The target is a CSD domain-containing protein from Ligilactobacillus agilis, with this sequence: MLTGVIDTFETEKGYGFIKPDDSRDKVFMYYTALKQGDFKTLSPGQKVKFLIMEGKKGPQAVMVELID

Our starting binder is a nanobody, numbered sequentially along its chain: QVKLEESGGGLVQAGGSLRLSCAASGSTDIILIMGWFRQAPGKEREFVADIMVDDGSTYYADSVKGRFTIYRDNYKNTVYLQMNSLKPEDTAVYYCNALSFRNYEEYWGQGTQVTVSS

None of these binders has been made or assayed; the structures and binding effects are all predictions.

We begin in the binder's CDR3 by mutating Phe101 to Tyr. The original ring rests against the target's Lys57 and Gly58. Predicted affinity is essentially unchanged, so the starting design remains our parent sequence, the one we build on. Tyrosine touches the same residues, and its hydroxyl finds no evident partner.

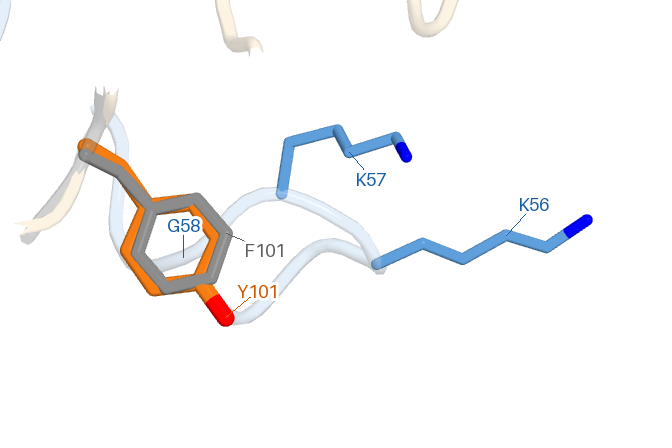
Phe101 to Tyr beside target Lys57 and Gly58, with the old side chain gray, the new one orange and target residues blue. Here and below, any dashes link polar atoms that lie close in one sampled model; some don't hold up in repeat predictions, and the text doesn't count them.

Next comes Tyr59 to Trp in CDR2. This tyrosine lies against target Lys13, Gly14, Tyr31 and Phe39 and hydrogen-bonds to the backbone of Thr11, while its own backbone bonds to target Tyr30. The variant scores far below the parent sequence and is dropped. It has no reliable modelled pose, though the indole may be too bulky here.

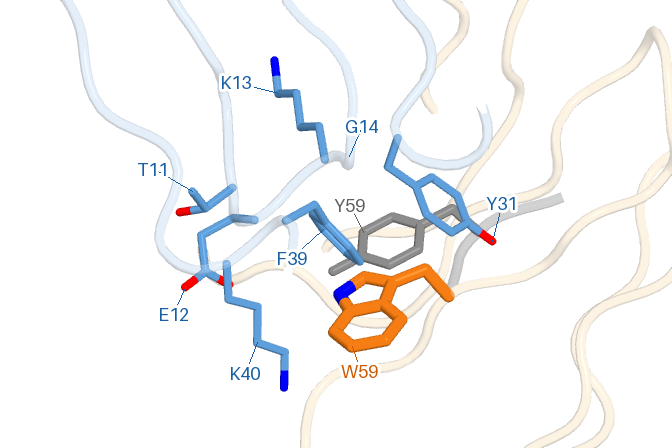
Tyr59 to Trp among target Thr11, Lys13, Tyr31 and Phe39.

Now we pair Asp29 to Asn in CDR1 with Phe101 to Leu. The aspartate's backbone hydrogen-bonds to target Lys57, which the phenylalanine also touches. The pair ranks lower and is set aside. Asn29 keeps its bond, but Leu101 reaches only target Gly58. Binder Tyr104 also loses a hydrogen bond to the backbone of target Phe28, although binder Phe37 picks up target Lys13. Losing the ring may loosen CDR3, but neither mutation is isolated.

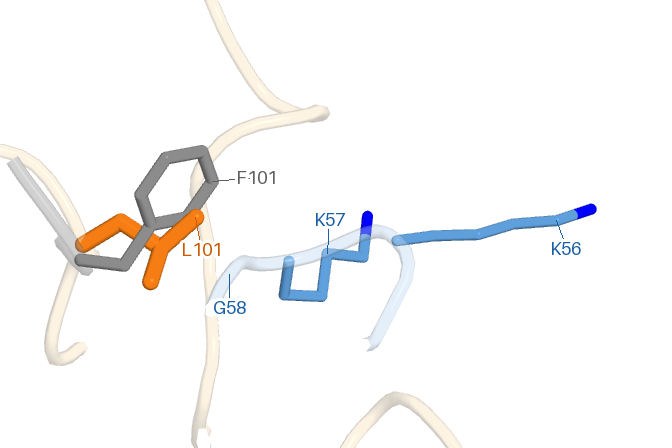
Phe101 to Leu near target Lys56, Lys57 and Gly58.

In CDR2, we try Asp50 to Arg with Tyr59 to Thr. Both original residues hydrogen-bond to target Tyr30, the tyrosine through its backbone. Predicted affinity decreases sharply, and we keep the parent sequence. With no trustworthy pose, we can only infer that arginine is unwelcome near target Lys13, or that threonine covers too little surface.

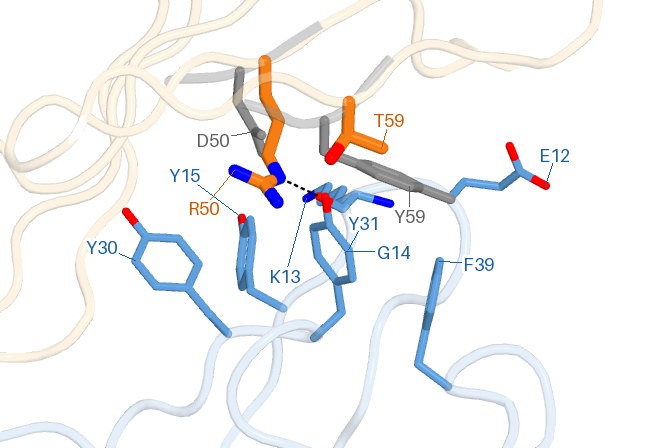
Asp50 to Arg and Tyr59 to Thr, with target Lys13, Tyr30, Tyr31 and Phe39.

The next step combines Asp50 to Lys with Ser57 to Leu, also in CDR2. The serine leans on target Tyr30, the aspartate's hydrogen-bond partner. This design ranks far lower and is discarded. Its placement is uncertain, but as in the previous step, a long, positive side chain at position 50 is a suspect.

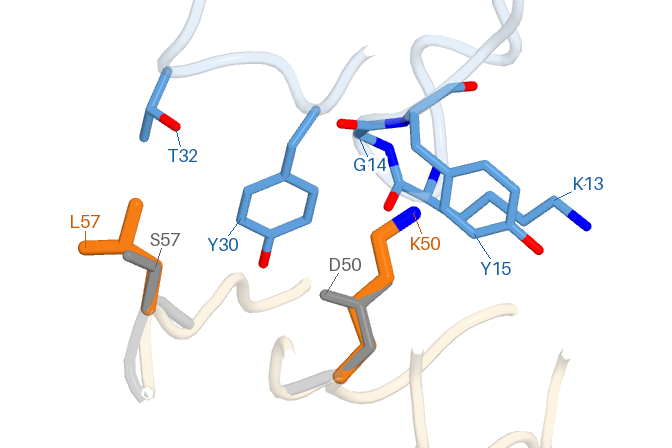
Asp50 to Lys and Ser57 to Leu, overlaid on the parent pose near target Lys13 and Tyr30.

What about Tyr59 to Met, replacing the ring that spans the target from Thr11 to Phe39? It scores about level with the parent sequence, which we retain. Methionine keeps the backbone bond to target Tyr30 and the packing against Tyr31 and Phe39, while giving up Thr11, Lys13 and Gly14. Perhaps a comfortable hydrophobic fit against those aromatics matters most.

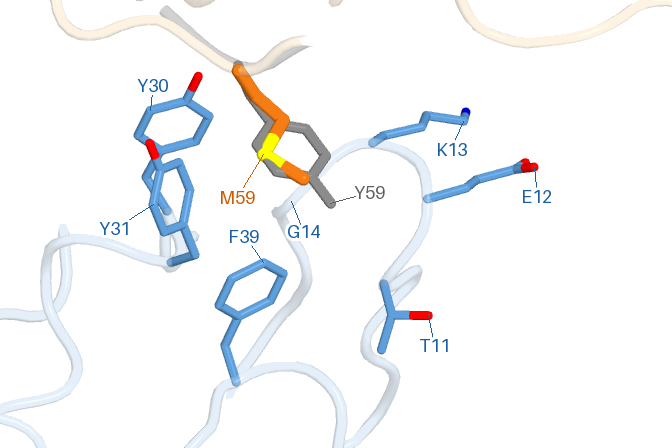
Tyr59 to Met among target Thr11, Tyr30, Tyr31 and Phe39.

Back in CDR3, we mutate Phe101 to Met and Tyr104 to His. Phe101 meets target Lys57 and Gly58; Tyr104 contacts target Phe17, Lys26 and Phe28, hydrogen-bonding to the backbone of the latter two. The result scores far below the parent sequence, so we leave it. Met101 holds only Lys57 and His104 only Phe17. Binder Ile33 and Phe37 gain target Phe28 and Lys13 respectively, apparently too little to replace the lost packing and hydrogen bonds.

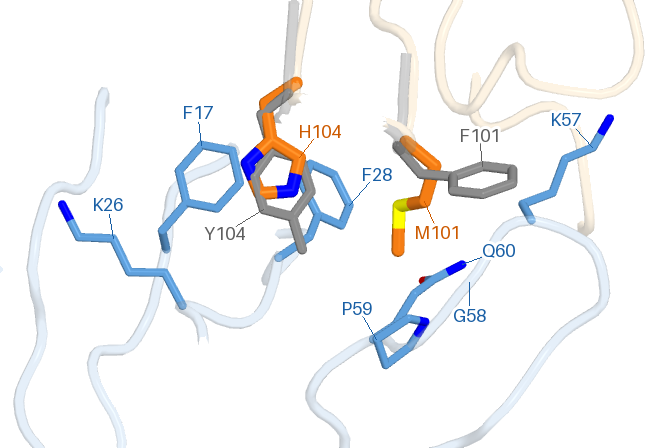
Phe101 to Met and Tyr104 to His, with target Phe17, Lys26, Phe28 and Lys57.

We then take Asp29 to Lys and Phe101 to Lys, at two positions that contact target Lys57. There is a large decrease in predicted affinity, and neither mutation is kept. No dependable pose emerges, though repulsion from target Lys56 and Lys57 is a reasonable guess.

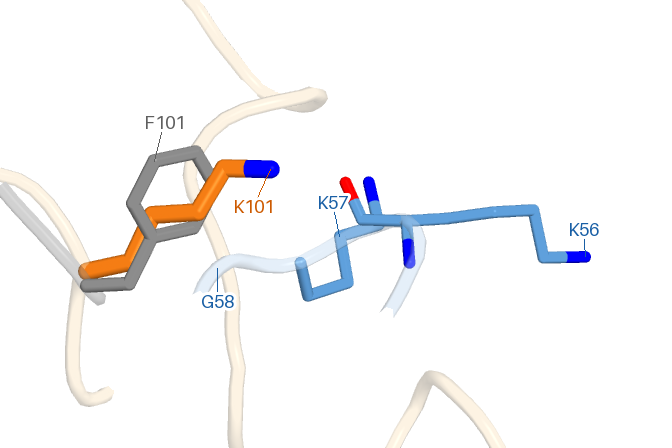
Phe101 to Lys, overlaid on the parent pose beside target Lys56, Lys57 and Gly58.

Consider Ile33 to Val in CDR1 with Met52 to Leu in CDR2. The isoleucine touches target Tyr15 and Tyr30, and the methionine touches target Phe28 and Tyr30. This pair ranks higher and becomes the parent sequence. Val33 now meets Tyr15 and Phe28, while Leu52 keeps methionine's partners. Binder Phe37 gains target Lys13, and the backbone of binder Ser57 bonds to Tyr30. Together, the more compact side chains may let this aromatic surface settle closer.

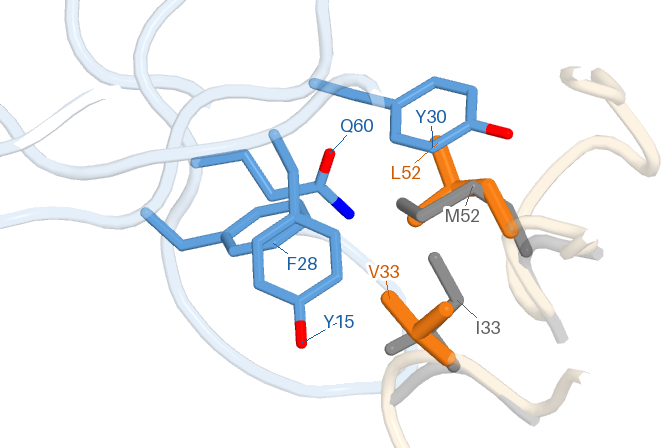
Ile33 to Val and Met52 to Leu against target Tyr15, Phe28 and Tyr30.

On that background we try Asp50 to Trp, replacing a hydrogen-bond partner of target Tyr30. The variant ranks far lower and goes no further. It cannot be placed with confidence. Every replacement tried here is larger and removes the negative charge, so size, charge or the hydrogen bond could matter.

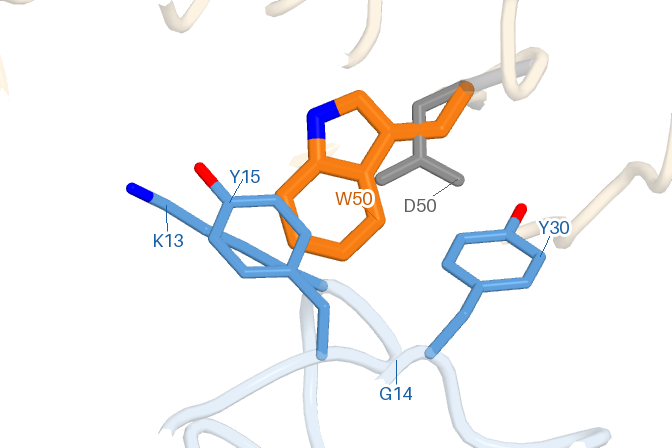
Asp50 to Trp, overlaid on the parent pose near target Lys13, Tyr15 and Tyr30.

Next are Leu32 to Ile in CDR1 and Asp54 to Ser in CDR2. The leucine sits on target Phe28; the aspartate touches target Lys57 and hydrogen-bonds to Gln60. Predicted affinity increases, and both mutations carry forward. Ile32 still meets Phe28, and Ser54 keeps the Gln60 bond but leaves Lys57. Binder Ser57 also loses its backbone bond to target Tyr30, so the contacts do not explain the gain.

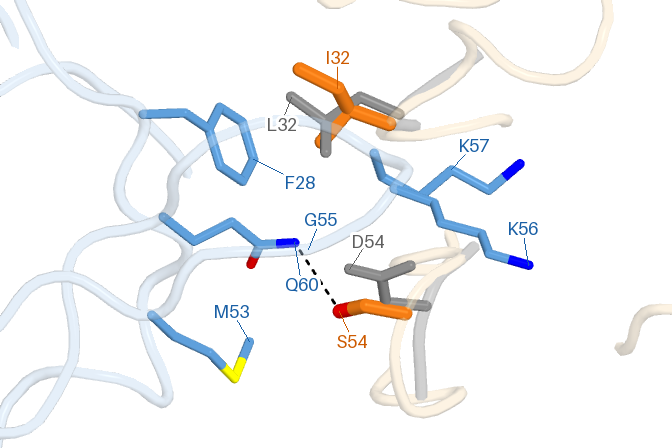
Leu32 to Ile and Asp54 to Ser, with target Phe28, Lys57 and Gln60.

Now Ser57 to Gln accompanies Leu99 to Tyr in CDR3. The serine contacts target Tyr30, and the leucine lies against target Tyr15 and Phe28. This combination scores far below the parent sequence and is dropped. The pose is unresolved, but either larger side chain might crowd the aromatic surface.

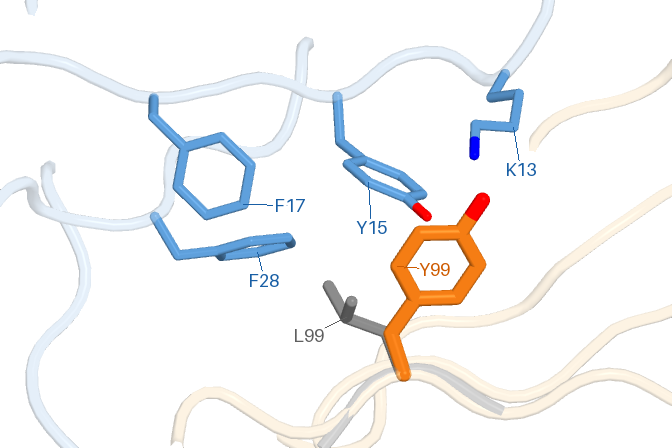
Leu99 to Tyr, overlaid on the parent pose among target Tyr15, Phe17 and Phe28.

We follow with Val33 to Phe, where valine also touches target Tyr15 and Phe28. Predicted affinity decreases steeply, so valine stays. There is no convincing pose to inspect; a site that accommodates valine or isoleucine probably lacks room for a ring.

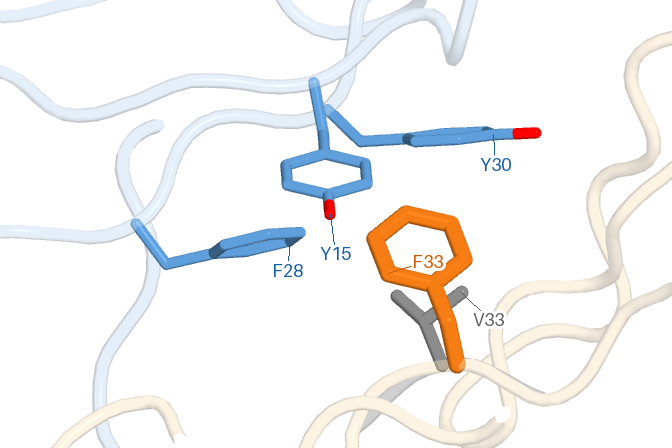
Val33 to Phe beside target Tyr15, Phe28 and Tyr30.

Another step joins Val53 to Met in CDR2 with Phe101 to Tyr. Both original residues touch target Lys57, and the phenylalanine here also meets Gly58 and Pro59. The design scores above the parent sequence and replaces it. Both positions keep their partners. Binder Ser54 gains Lys57 and binder Ser57 recovers its backbone bond to target Tyr30, while binder Glu106 loses a hydrogen bond to target Tyr15. Tyr101 alone was neutral earlier, which hints at a role for methionine, but the background has since changed.

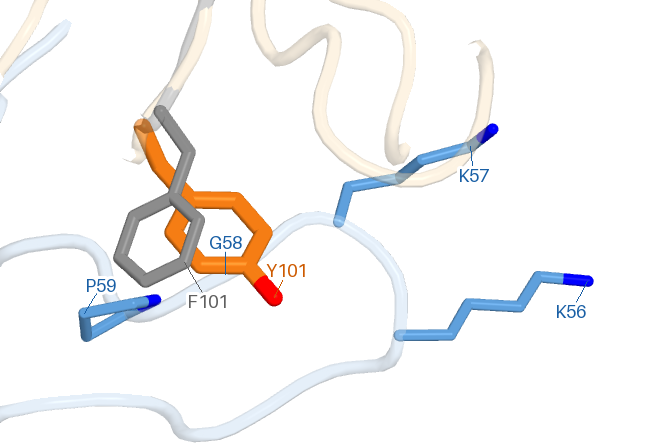
Phe101 to Tyr alongside target Lys57, Gly58 and Pro59.

We next mutate Ile32 to Leu and Ser57 to Ile. Ile32 contacts target Phe28, while Ser57 rests on target Tyr30 and bonds to it through the backbone. The pair ranks lower and is not adopted. Those contacts survive, and binder Glu106 regains its bond to target Tyr15. However, binder Asp50 loses a backbone bond to Tyr30, and binder Met53 and Tyr59 lose target Lys57 and Glu12 respectively. The altered shapes may nudge CDR2 out of position.

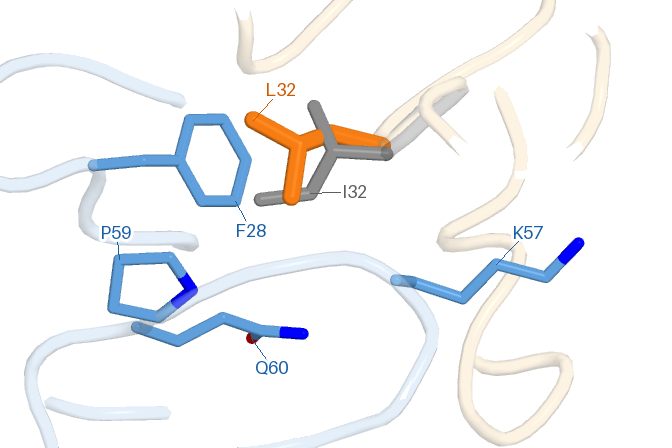
Ile32 to Leu near target Phe28, Lys57 and Gln60.

Now take Ser100 to Leu in CDR3, where serine makes no lasting contact with the target. Predicted affinity increases, and we keep the mutation. Leucine has no steady partner either. Elsewhere, binder Ile30 gains target Lys57, and binder Glu106 bonds to target Tyr15 while approaching the like-charged Glu10. Binder Phe37 leaves target Lys13, and binder Asp50 loses its packing and backbone bond with target Tyr30. These mixed changes offer no clear explanation, though an effect on loop shape is possible.

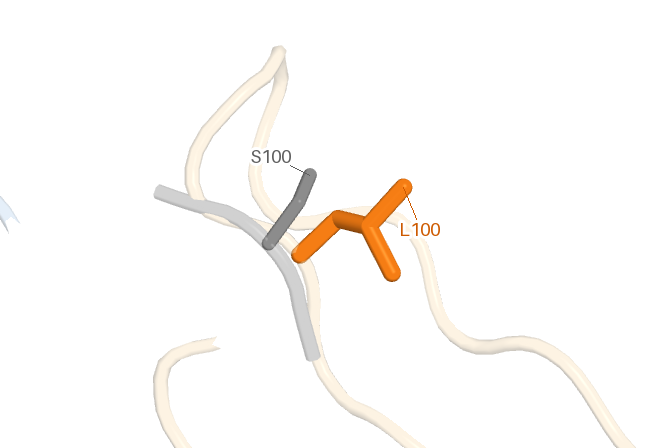
Ser100 to Leu, with no target residue close enough to draw.

That gives us the best design overall, ranking far higher than the start. It carries Ile32, Val33, Leu52, Met53, Ser54, Leu100 and Tyr101, and its interface is predicted with confidence.

Here is its sequence: QVKLEESGGGLVQAGGSLRLSCAASGSTDIIIVMGWFRQAPGKEREFVADILMSDGSTYYADSVKGRFTIYRDNYKNTVYLQMNSLKPEDTAVYYCNALLYRNYEEYWGQGTQVTVSS

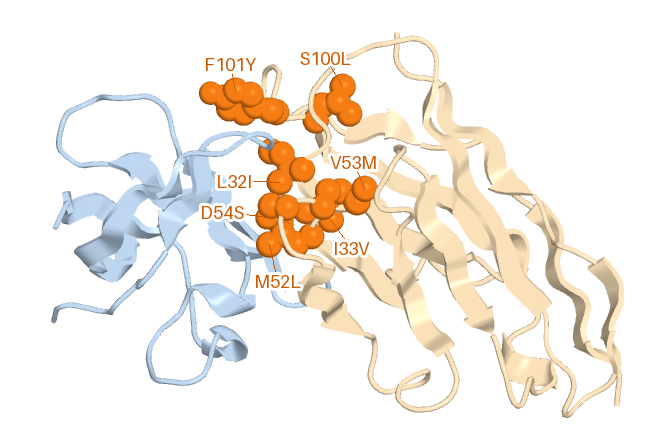
The final complex, with the target pale blue, the binder pale orange and side chains that differ from the start as orange spheres.

So what does this target want? The predictions favor moderately sized aliphatic side chains at binder positions 32, 33, 52 and 99, covering target Tyr15, Phe28 and Tyr30. Around them, they favor small polar binder residues: Asp50 and Ser57 at target Tyr30, and Ser54 at target Gln60. Binder position 59 suits tyrosine or methionine against target Tyr31 and Phe39. In CDR3, the preferred pattern is leucine at 100, an aromatic ring at 101, and tyrosine at 104 against target Phe17, Lys26 and Phe28.

The predictions argue against bulky rings at binder positions 33 and 50, and against tryptophan at 59. Less certainly, because those mutations came in pairs, they also discourage enlarging 57 or 99, shrinking 104, and placing positive charges near the target's lysines.